# Mutating a minibinder against the chaperone FliS

FliS is a flagellar secretion chaperone, here from Paenibacillaceae. Its binding site is mostly helical, with a stretch of hydrophobic side chains and several glutamates.

Target sequence: MASQNISAYQSYQKNKYETASPHRLILMLYNGAVQYAMRAQRAIQSGDVKETNQYIQKTQAILYELISSLNEKEGGELARNLKNLYLYIIDRLIQANIKKNPDYIEEIIGHLNELKSAWEQIGKEVSLG

Starting minibinder, 68 residues: SEEDEGLSPVERARKRLRKLKRRIRELEEQKKEAKAKGDEERAEEISKELFRVGMMALAALVELQAHQ

A model of the two together, with the target as the first chain:
Amino acid sequence: MASQNISAYQSYQKNKYETASPHRLILMLYNGAVQYAMRAQRAIQSGDVKETNQYIQKTQAILYELISSLNEKEGGELARNLKNLYLYIIDRLIQANIKKNPDYIEEIIGHLNELKSAWEQIGKEVSLG
Amino acid sequence: SEEDEGLSPVERARKRLRKLKRRIRELEEQKKEAKAKGDEERAEEISKELFRVGMMALAALVELQAHQ
Repeated sequence: MASQNISAYQSYQKNKYETASPHRLILMLYNGAVQYAMRAQRAIQSGDVKETNQYIQKTQAILYELISSLNEKEGGELARNLKNLYLYIIDRLIQANIKKNPDYIEEIIGHLNELKSAWEQIGKEVSLG
Repeated sequence: SEEDEGLSPVERARKRLRKLKRRIRELEEQKKEAKAKGDEERAEEISKELFRVGMMALAALVELQAHQ
């Protein structure tokens, strides 16, 4: 199943063990989260409860992966703030699923794109490559 | 040093982001050197650190953007 459609998250999992650059890995996580959120949104709009649940769960899994990568001891308040933003997004995904409301997903996609854009800015500023 | 004593919270976050970006550059160079020597274990250790430092840099940038 996974081999037929390599999602951005599946590409992340593969490249994580093949020593791909961390800039690329974090981008793959955000791209995967956006892709899964968009699929969940379309599933909500079409009334497909099974696909809605599936893609919300996949989006949440990526957010938990991002949370697990934060080091709160070293990162302090900044790491806690970013973790709290991820937890907020996870809660909005829960509410989107409960209410079957695609507007919640649109808000979530906005947050994910802002995070992705910030990460792209860091990559440009440190000339990762 | 005591350079942080006169800084506003925004200035401290900006200073931290600059330090984190410099650390990323240093780690990328070390990873290139490790790979050139065939030291895959060292390259993997550096990659894990880069991921963590990258997440801290992202957290710092997001904080700064919230103040603008």

All structures and outcomes here are computed rather than measured, so real binding may differ. Each candidate carries binder mutations and is compared with its parent, the best design so far.

## p.Met55Phe and p.Ala57Phe

Would binding suffer with these mutations? Yes, badly, the prediction says. In the parent, Met55 nestles among FliS Ile26, Leu66, Leu70 and Tyr86, while Ala57 meets FliS Ile122. The candidate cannot be placed reliably, but one or both rigid rings may be too bulky.

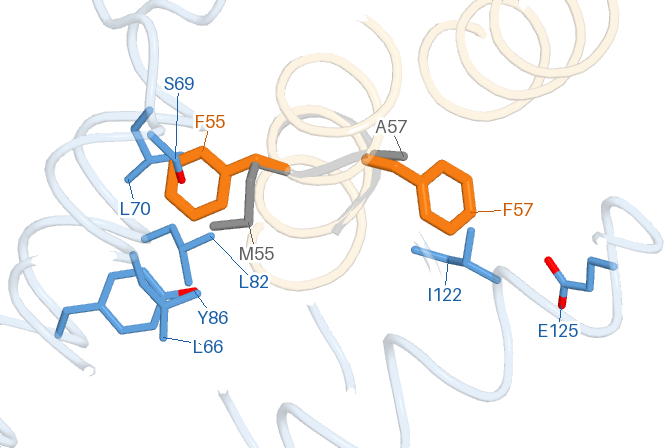
p.Met55Phe and p.Ala57Phe overlaid on the parent's pose, with old side chains gray, new ones orange and FliS residues, including Leu66, Tyr86 and Ile122, blue. Here and below, any dashes link polar atoms that lie close in one sampled model; a bond that most other predictions lack is treated as absent in the text.

## p.Ala59Leu and p.Ala60Leu

Would this pair be a step backward? Yes, predicted binding worsens sharply. The parent's Ala59 sits against FliS Leu78 and Leu82, and its Ala60 grazes that same Leu78. No dependable pose emerges; perhaps the helices need small residues to approach closely.

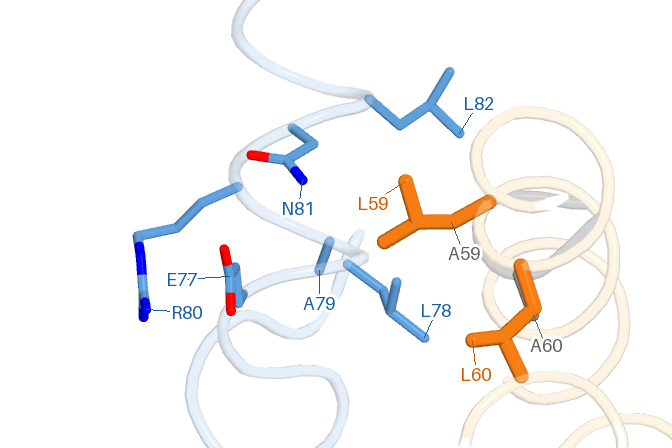
p.Ala59Leu and p.Ala60Leu overlaid on the parent's pose, with FliS Leu78 and Leu82.

## p.Leu50Tyr and p.Ala60Val

Would this candidate outcompete its parent? No, it is expected to lose. Tyrosine replaces a leucine resting on FliS Pro22, and valine adds branching near FliS Leu78. The new binding arrangement is uncertain, so contacts cannot assign the blame.

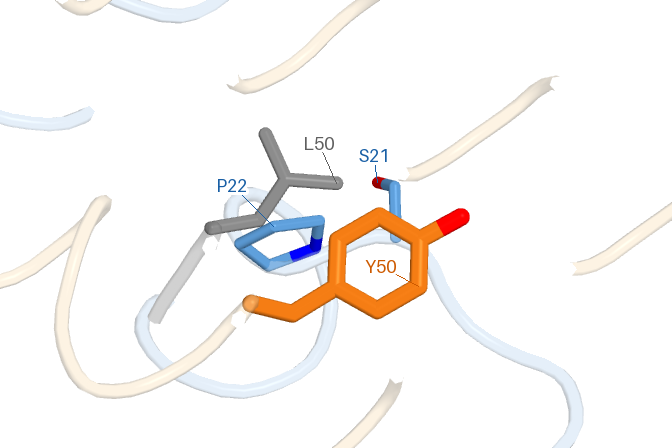
p.Leu50Tyr with FliS Ser21 and Pro22.

## p.Lys31Arg and p.Glu63His

Do these mutations improve binding? Yes, predicted binding goes up. Arg31 skims FliS Thr19, Ala20 and Pro22 as lysine did, and adds Ser21. His63 stays against FliS Leu78 but loses glutamate's hydrogen bond to FliS Asn81. These contacts hardly explain the gain, though shedding negative charge may suit a site bearing glutamates. This candidate becomes the parent.

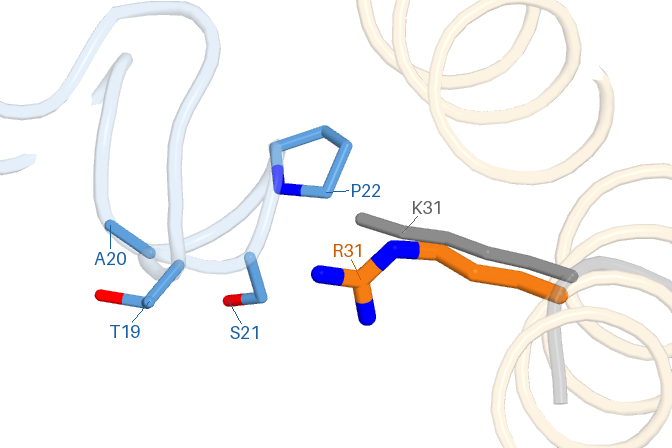
p.Lys31Arg with FliS Thr19 through Pro22.

## p.Lys21Ile and p.Lys35Gln

Does this candidate gain or lose affinity? Neither, as modelled, so the parent stays. Ile21 trades a salt bridge with FliS Glu125 for packing against it and still meets FliS Val126. Gln35 gives up a faint contact with FliS Thr19. The salt bridge seems replaceable.

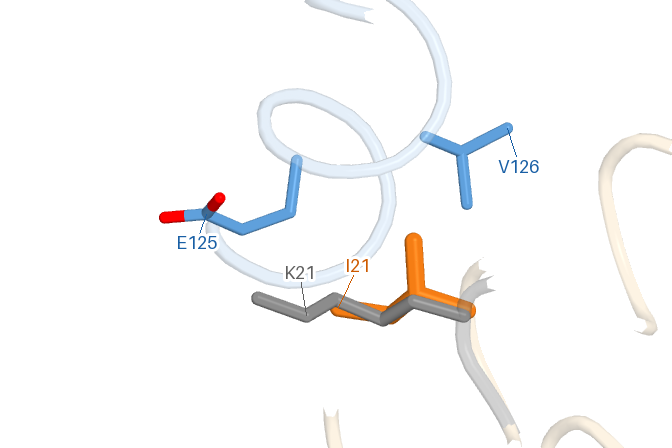
p.Lys21Ile with FliS Glu125 and Val126.

## p.Ala13Leu and p.Ala60Ile

Which way do these mutations shift affinity? Steeply downward, in the prediction. The parent's Ala13 leans on FliS Leu78, which its Ala60 just reaches. Enlarging both may crowd that leucine, though there is no trustworthy pose to confirm it.

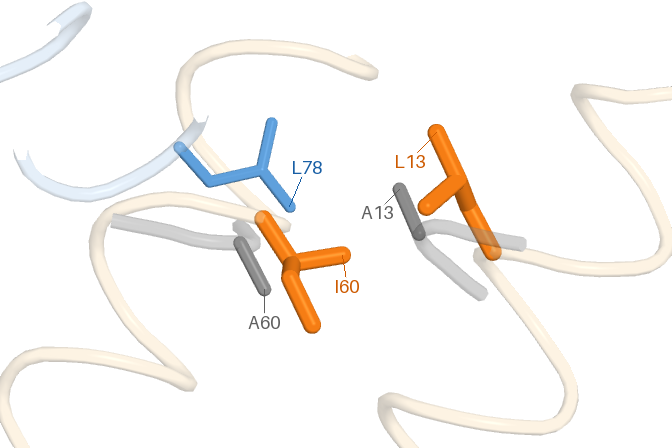
p.Ala13Leu and p.Ala60Ile with FliS Leu78.

## p.Ala59Leu and p.Gln65Ile

Would binding suffer with this pair? Yes, modelled binding falls heavily. Isoleucine cannot supply glutamine's side-chain hydrogen bond to FliS Gln121, and leucine adds bulk against FliS Leu78 and Leu82. The pose is unresolved, but another large loss involving p.Ala59Leu suggests limited room there.

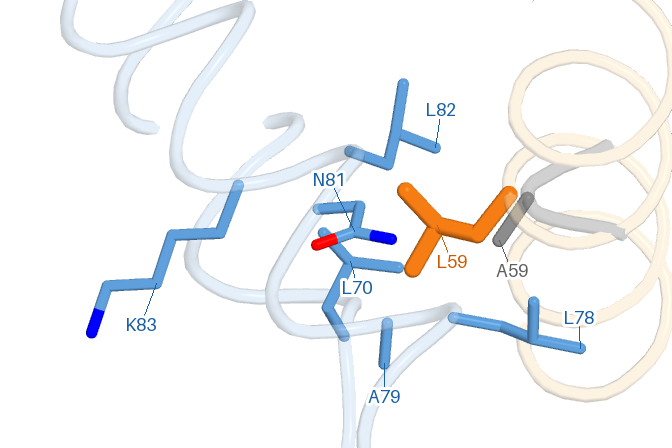
p.Ala59Leu overlaid on the parent's pose, with FliS Leu78 and Leu82.

## p.Arg42Lys and p.Phe51Ile

Would these mutations set the binder back? No, they are a large predicted step forward. Neither residue at binder position 42 holds a contact with FliS. Phe51 lay against FliS Leu25, Ile26, Leu29 and Ser69; Ile51 rests on FliS Pro22 instead, and the binder's Met55 now reaches FliS Ser69.

The smaller side chain may let the helix settle better, although neither mutation is tested alone. Both pass into the new parent.

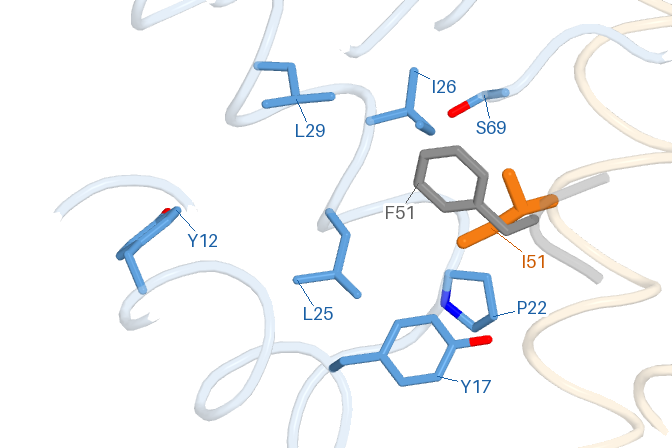
p.Phe51Ile with FliS Pro22, Leu25, Ile26, Leu29 and Ser69.

## p.Glu29Ile and p.Ala60Trp

Would this candidate beat its parent for FliS? No, it is predicted to lose by a wide margin. Trp60 presses on FliS Leu78, while Ile29 drops glutamate's contact with FliS Leu128. Elsewhere in the binder, Lys21 gains packing on FliS Glu125, but Arg16 loses its hydrogen bond to the FliS Glu74 backbone and Met55 leaves FliS Ile26. The big ring may shift the binder out of position.

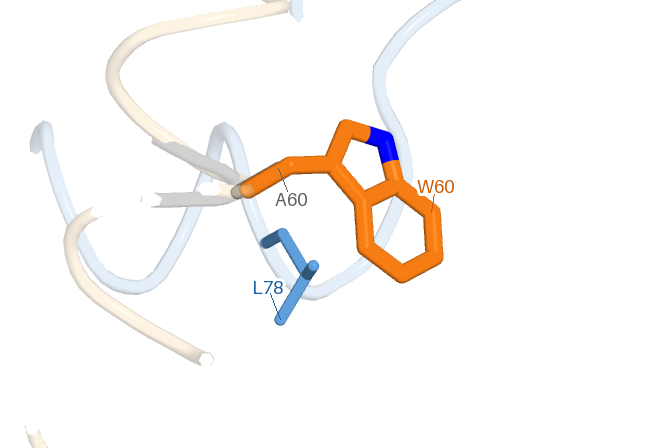
p.Ala60Trp with FliS Leu78.

## p.Ile51Met and p.Leu58Met

Do these methionines make a better binder? No, computed binding is much worse. Met51 keeps FliS Pro22 and adds Leu25 and Ile26. Met58 keeps FliS Tyr30, Leu82, Ala118 and Trp119 but swaps Ile122 for Leu115. The binder's Met55 also loses FliS Leu66. Longer, flexible chains may fit here less well than compact, branched ones.

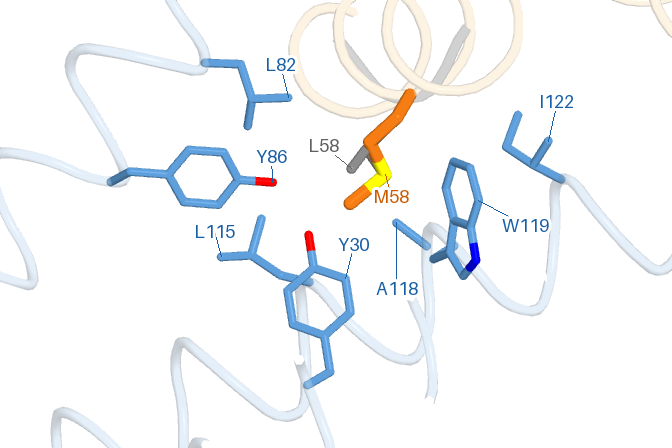
p.Leu58Met with FliS Tyr30, Leu115, Trp119 and Ile122.

## p.Glu29Ala and p.Lys48Arg

Is affinity gained or lost here? Predicted affinity hardly moves, and the parent is kept. Ala29 gives up contact with FliS Leu128, while binder position 48 has no lasting contact before or after. That hints that tryptophan caused the loss when paired with p.Glu29Ile.

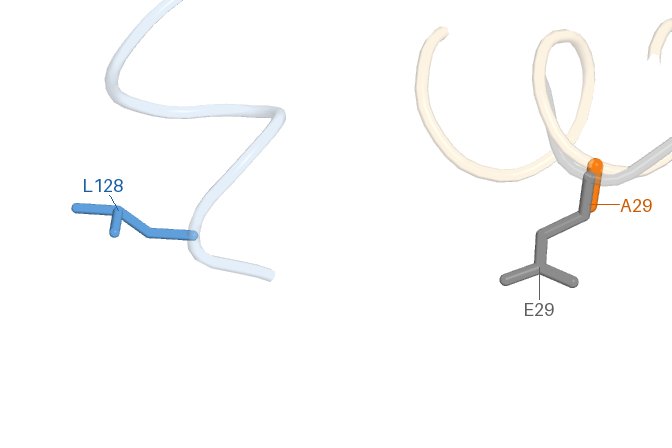
p.Glu29Ala with FliS Leu128.

## p.Arg31Leu and p.Lys35Tyr

In which direction does affinity move? Likely neither, by the prediction, so the parent stands. Leu31 only brushes FliS Pro22, where arginine packed in the parent, and Tyr35 finds no stable partner. The binder's Arg25 gains a hydrogen bond to the FliS Val126 backbone and contact with FliS Gly129, possibly compensating.

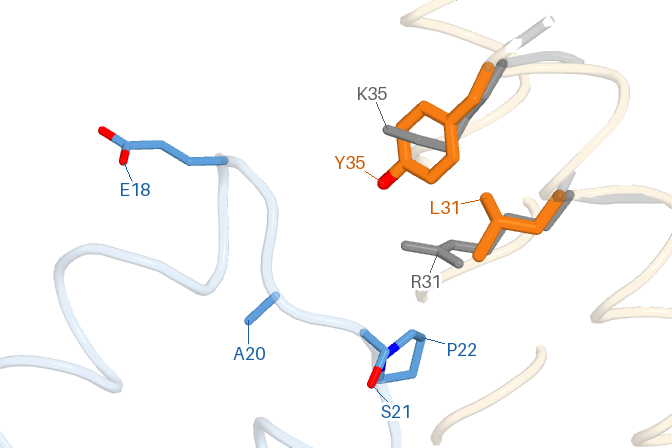
p.Arg31Leu and p.Lys35Tyr with FliS Glu18, Ala20 and Pro22.

## p.Arg16His and p.Lys32Leu

Would these changes hurt binding? No, it is expected to hold steady, and neither is kept. His16 exchanges arginine's hydrogen bond to the FliS Glu74 backbone for a light touch on FliS Leu78, suggesting that bond is dispensable. Binder position 32 stays unengaged.

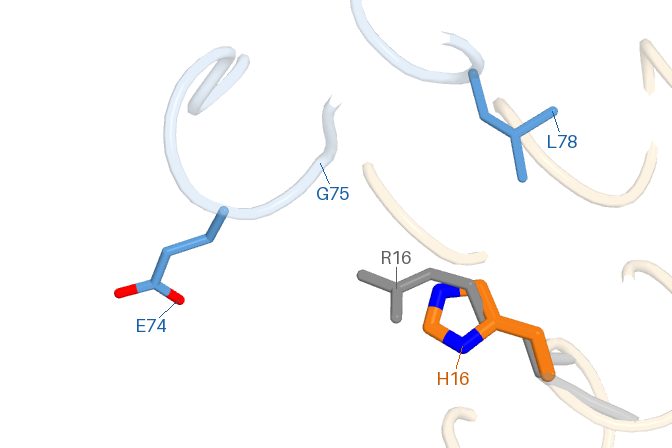
p.Arg16His with FliS Glu74, Gly75 and Leu78.

## p.Arg52Lys and p.Ala57Leu

Is this pair a step backward? Yes, a large one for predicted binding. In the parent, Arg52 grazes FliS Ser69 and Asn71, and Ala57 grazes FliS Ile122. The candidate has no convincing pose. As with p.Ala57Phe, crowding is plausible, but the accompanying mutation could contribute.

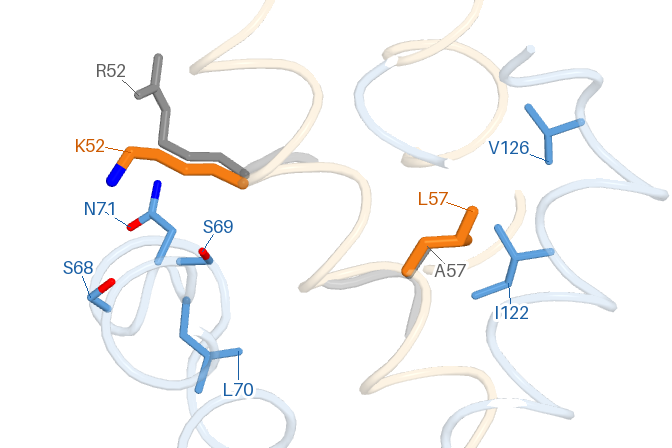
p.Arg52Lys and p.Ala57Leu with FliS Ser69, Asn71 and Ile122.

## p.Arg16Gln and p.Leu61His

Would this candidate outcompete the parent? Probably not: they are modelled as evenly matched, so the parent remains. Gln16 loses the hydrogen bond to the FliS Glu74 backbone. His61 covers FliS Ala118, Gln121 and Ile122 just as leucine did, so this spot appears to tolerate polarity.

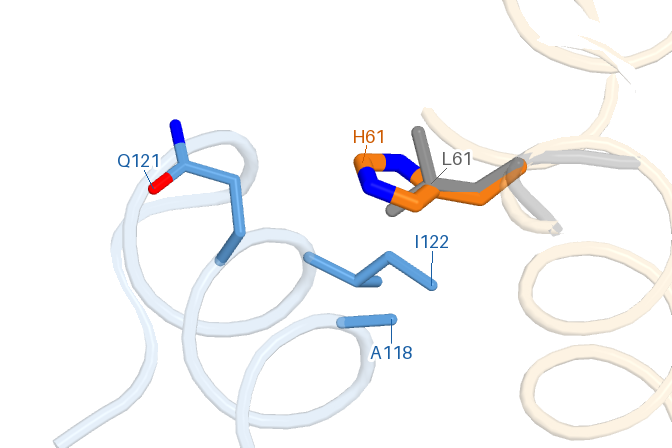
p.Leu61His with FliS Ala118, Gln121 and Ile122.

## p.Arg31Asn and p.Glu44Asp

Does this pair strengthen binding? No, predicted binding stays about level, and neither is adopted. Asn31 loosens contact with FliS Pro22, while the shorter Asp44 avoids a close approach to the similarly charged FliS Glu18. The binder's Arg25 picks up FliS Gly129. Small effects may cancel.

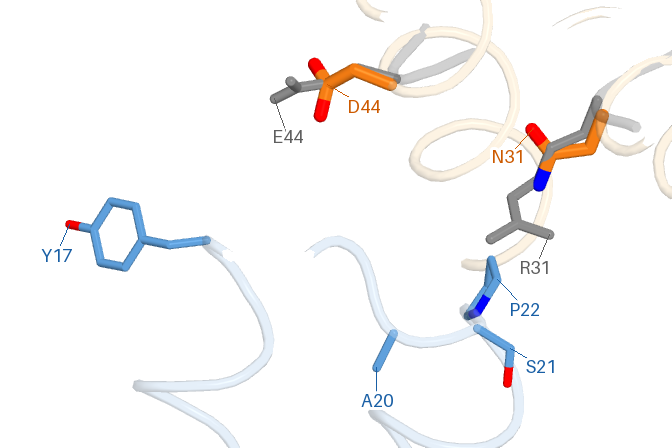
p.Arg31Asn and p.Glu44Asp with FliS Tyr17, Ala20 and Pro22.

## The final design: p.Lys31Arg, p.Arg42Lys, p.Phe51Ile and p.Glu63His

The best design carries these four mutations. It has a confidently modelled interface and is predicted to bind far better than the start.

Final sequence: SEEDEGLSPVERARKRLRKLKRRIRELEEQRKEAKAKGDEEKAEEISKELIRVGMMALAALVHLQAHQ

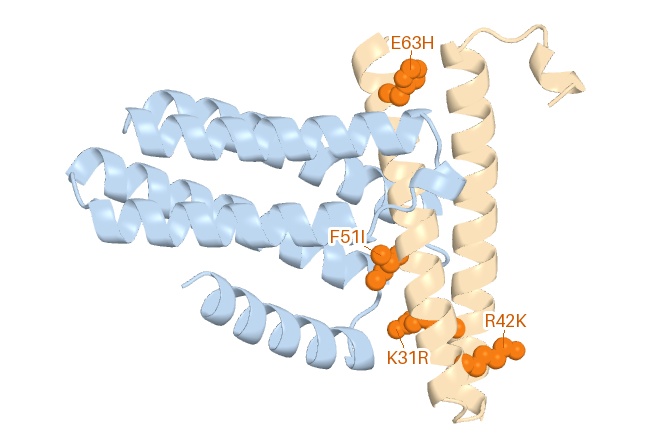
The final complex, with FliS pale blue, the binder pale orange and mutated side chains as orange spheres.

## What FliS wants from a binder

The predictions favor a closely fitted hydrophobic face on the binder's second helix. Leu50 and a compact Ile51 cover FliS Pro22. Met55 reaches among FliS Ile26, Leu66, Leu70 and Tyr86, while Leu58 sits against FliS Tyr30, Leu82, Trp119 and Ile122. Farther along, His63 meets FliS Leu78 and Gln65 hydrogen-bonds to FliS Gln121.

They also favor keeping alanine at binder positions 57, 59 and 60, and possibly 13. Every candidate enlarging one fares worse, although always with two mutations at once. Binder positions 16, 21, 31 and 61 look more forgiving, and the salt bridge to FliS Glu125 seems optional. The main thing the predictions discourage is extra bulk or length on the central face, even when it adds contacts.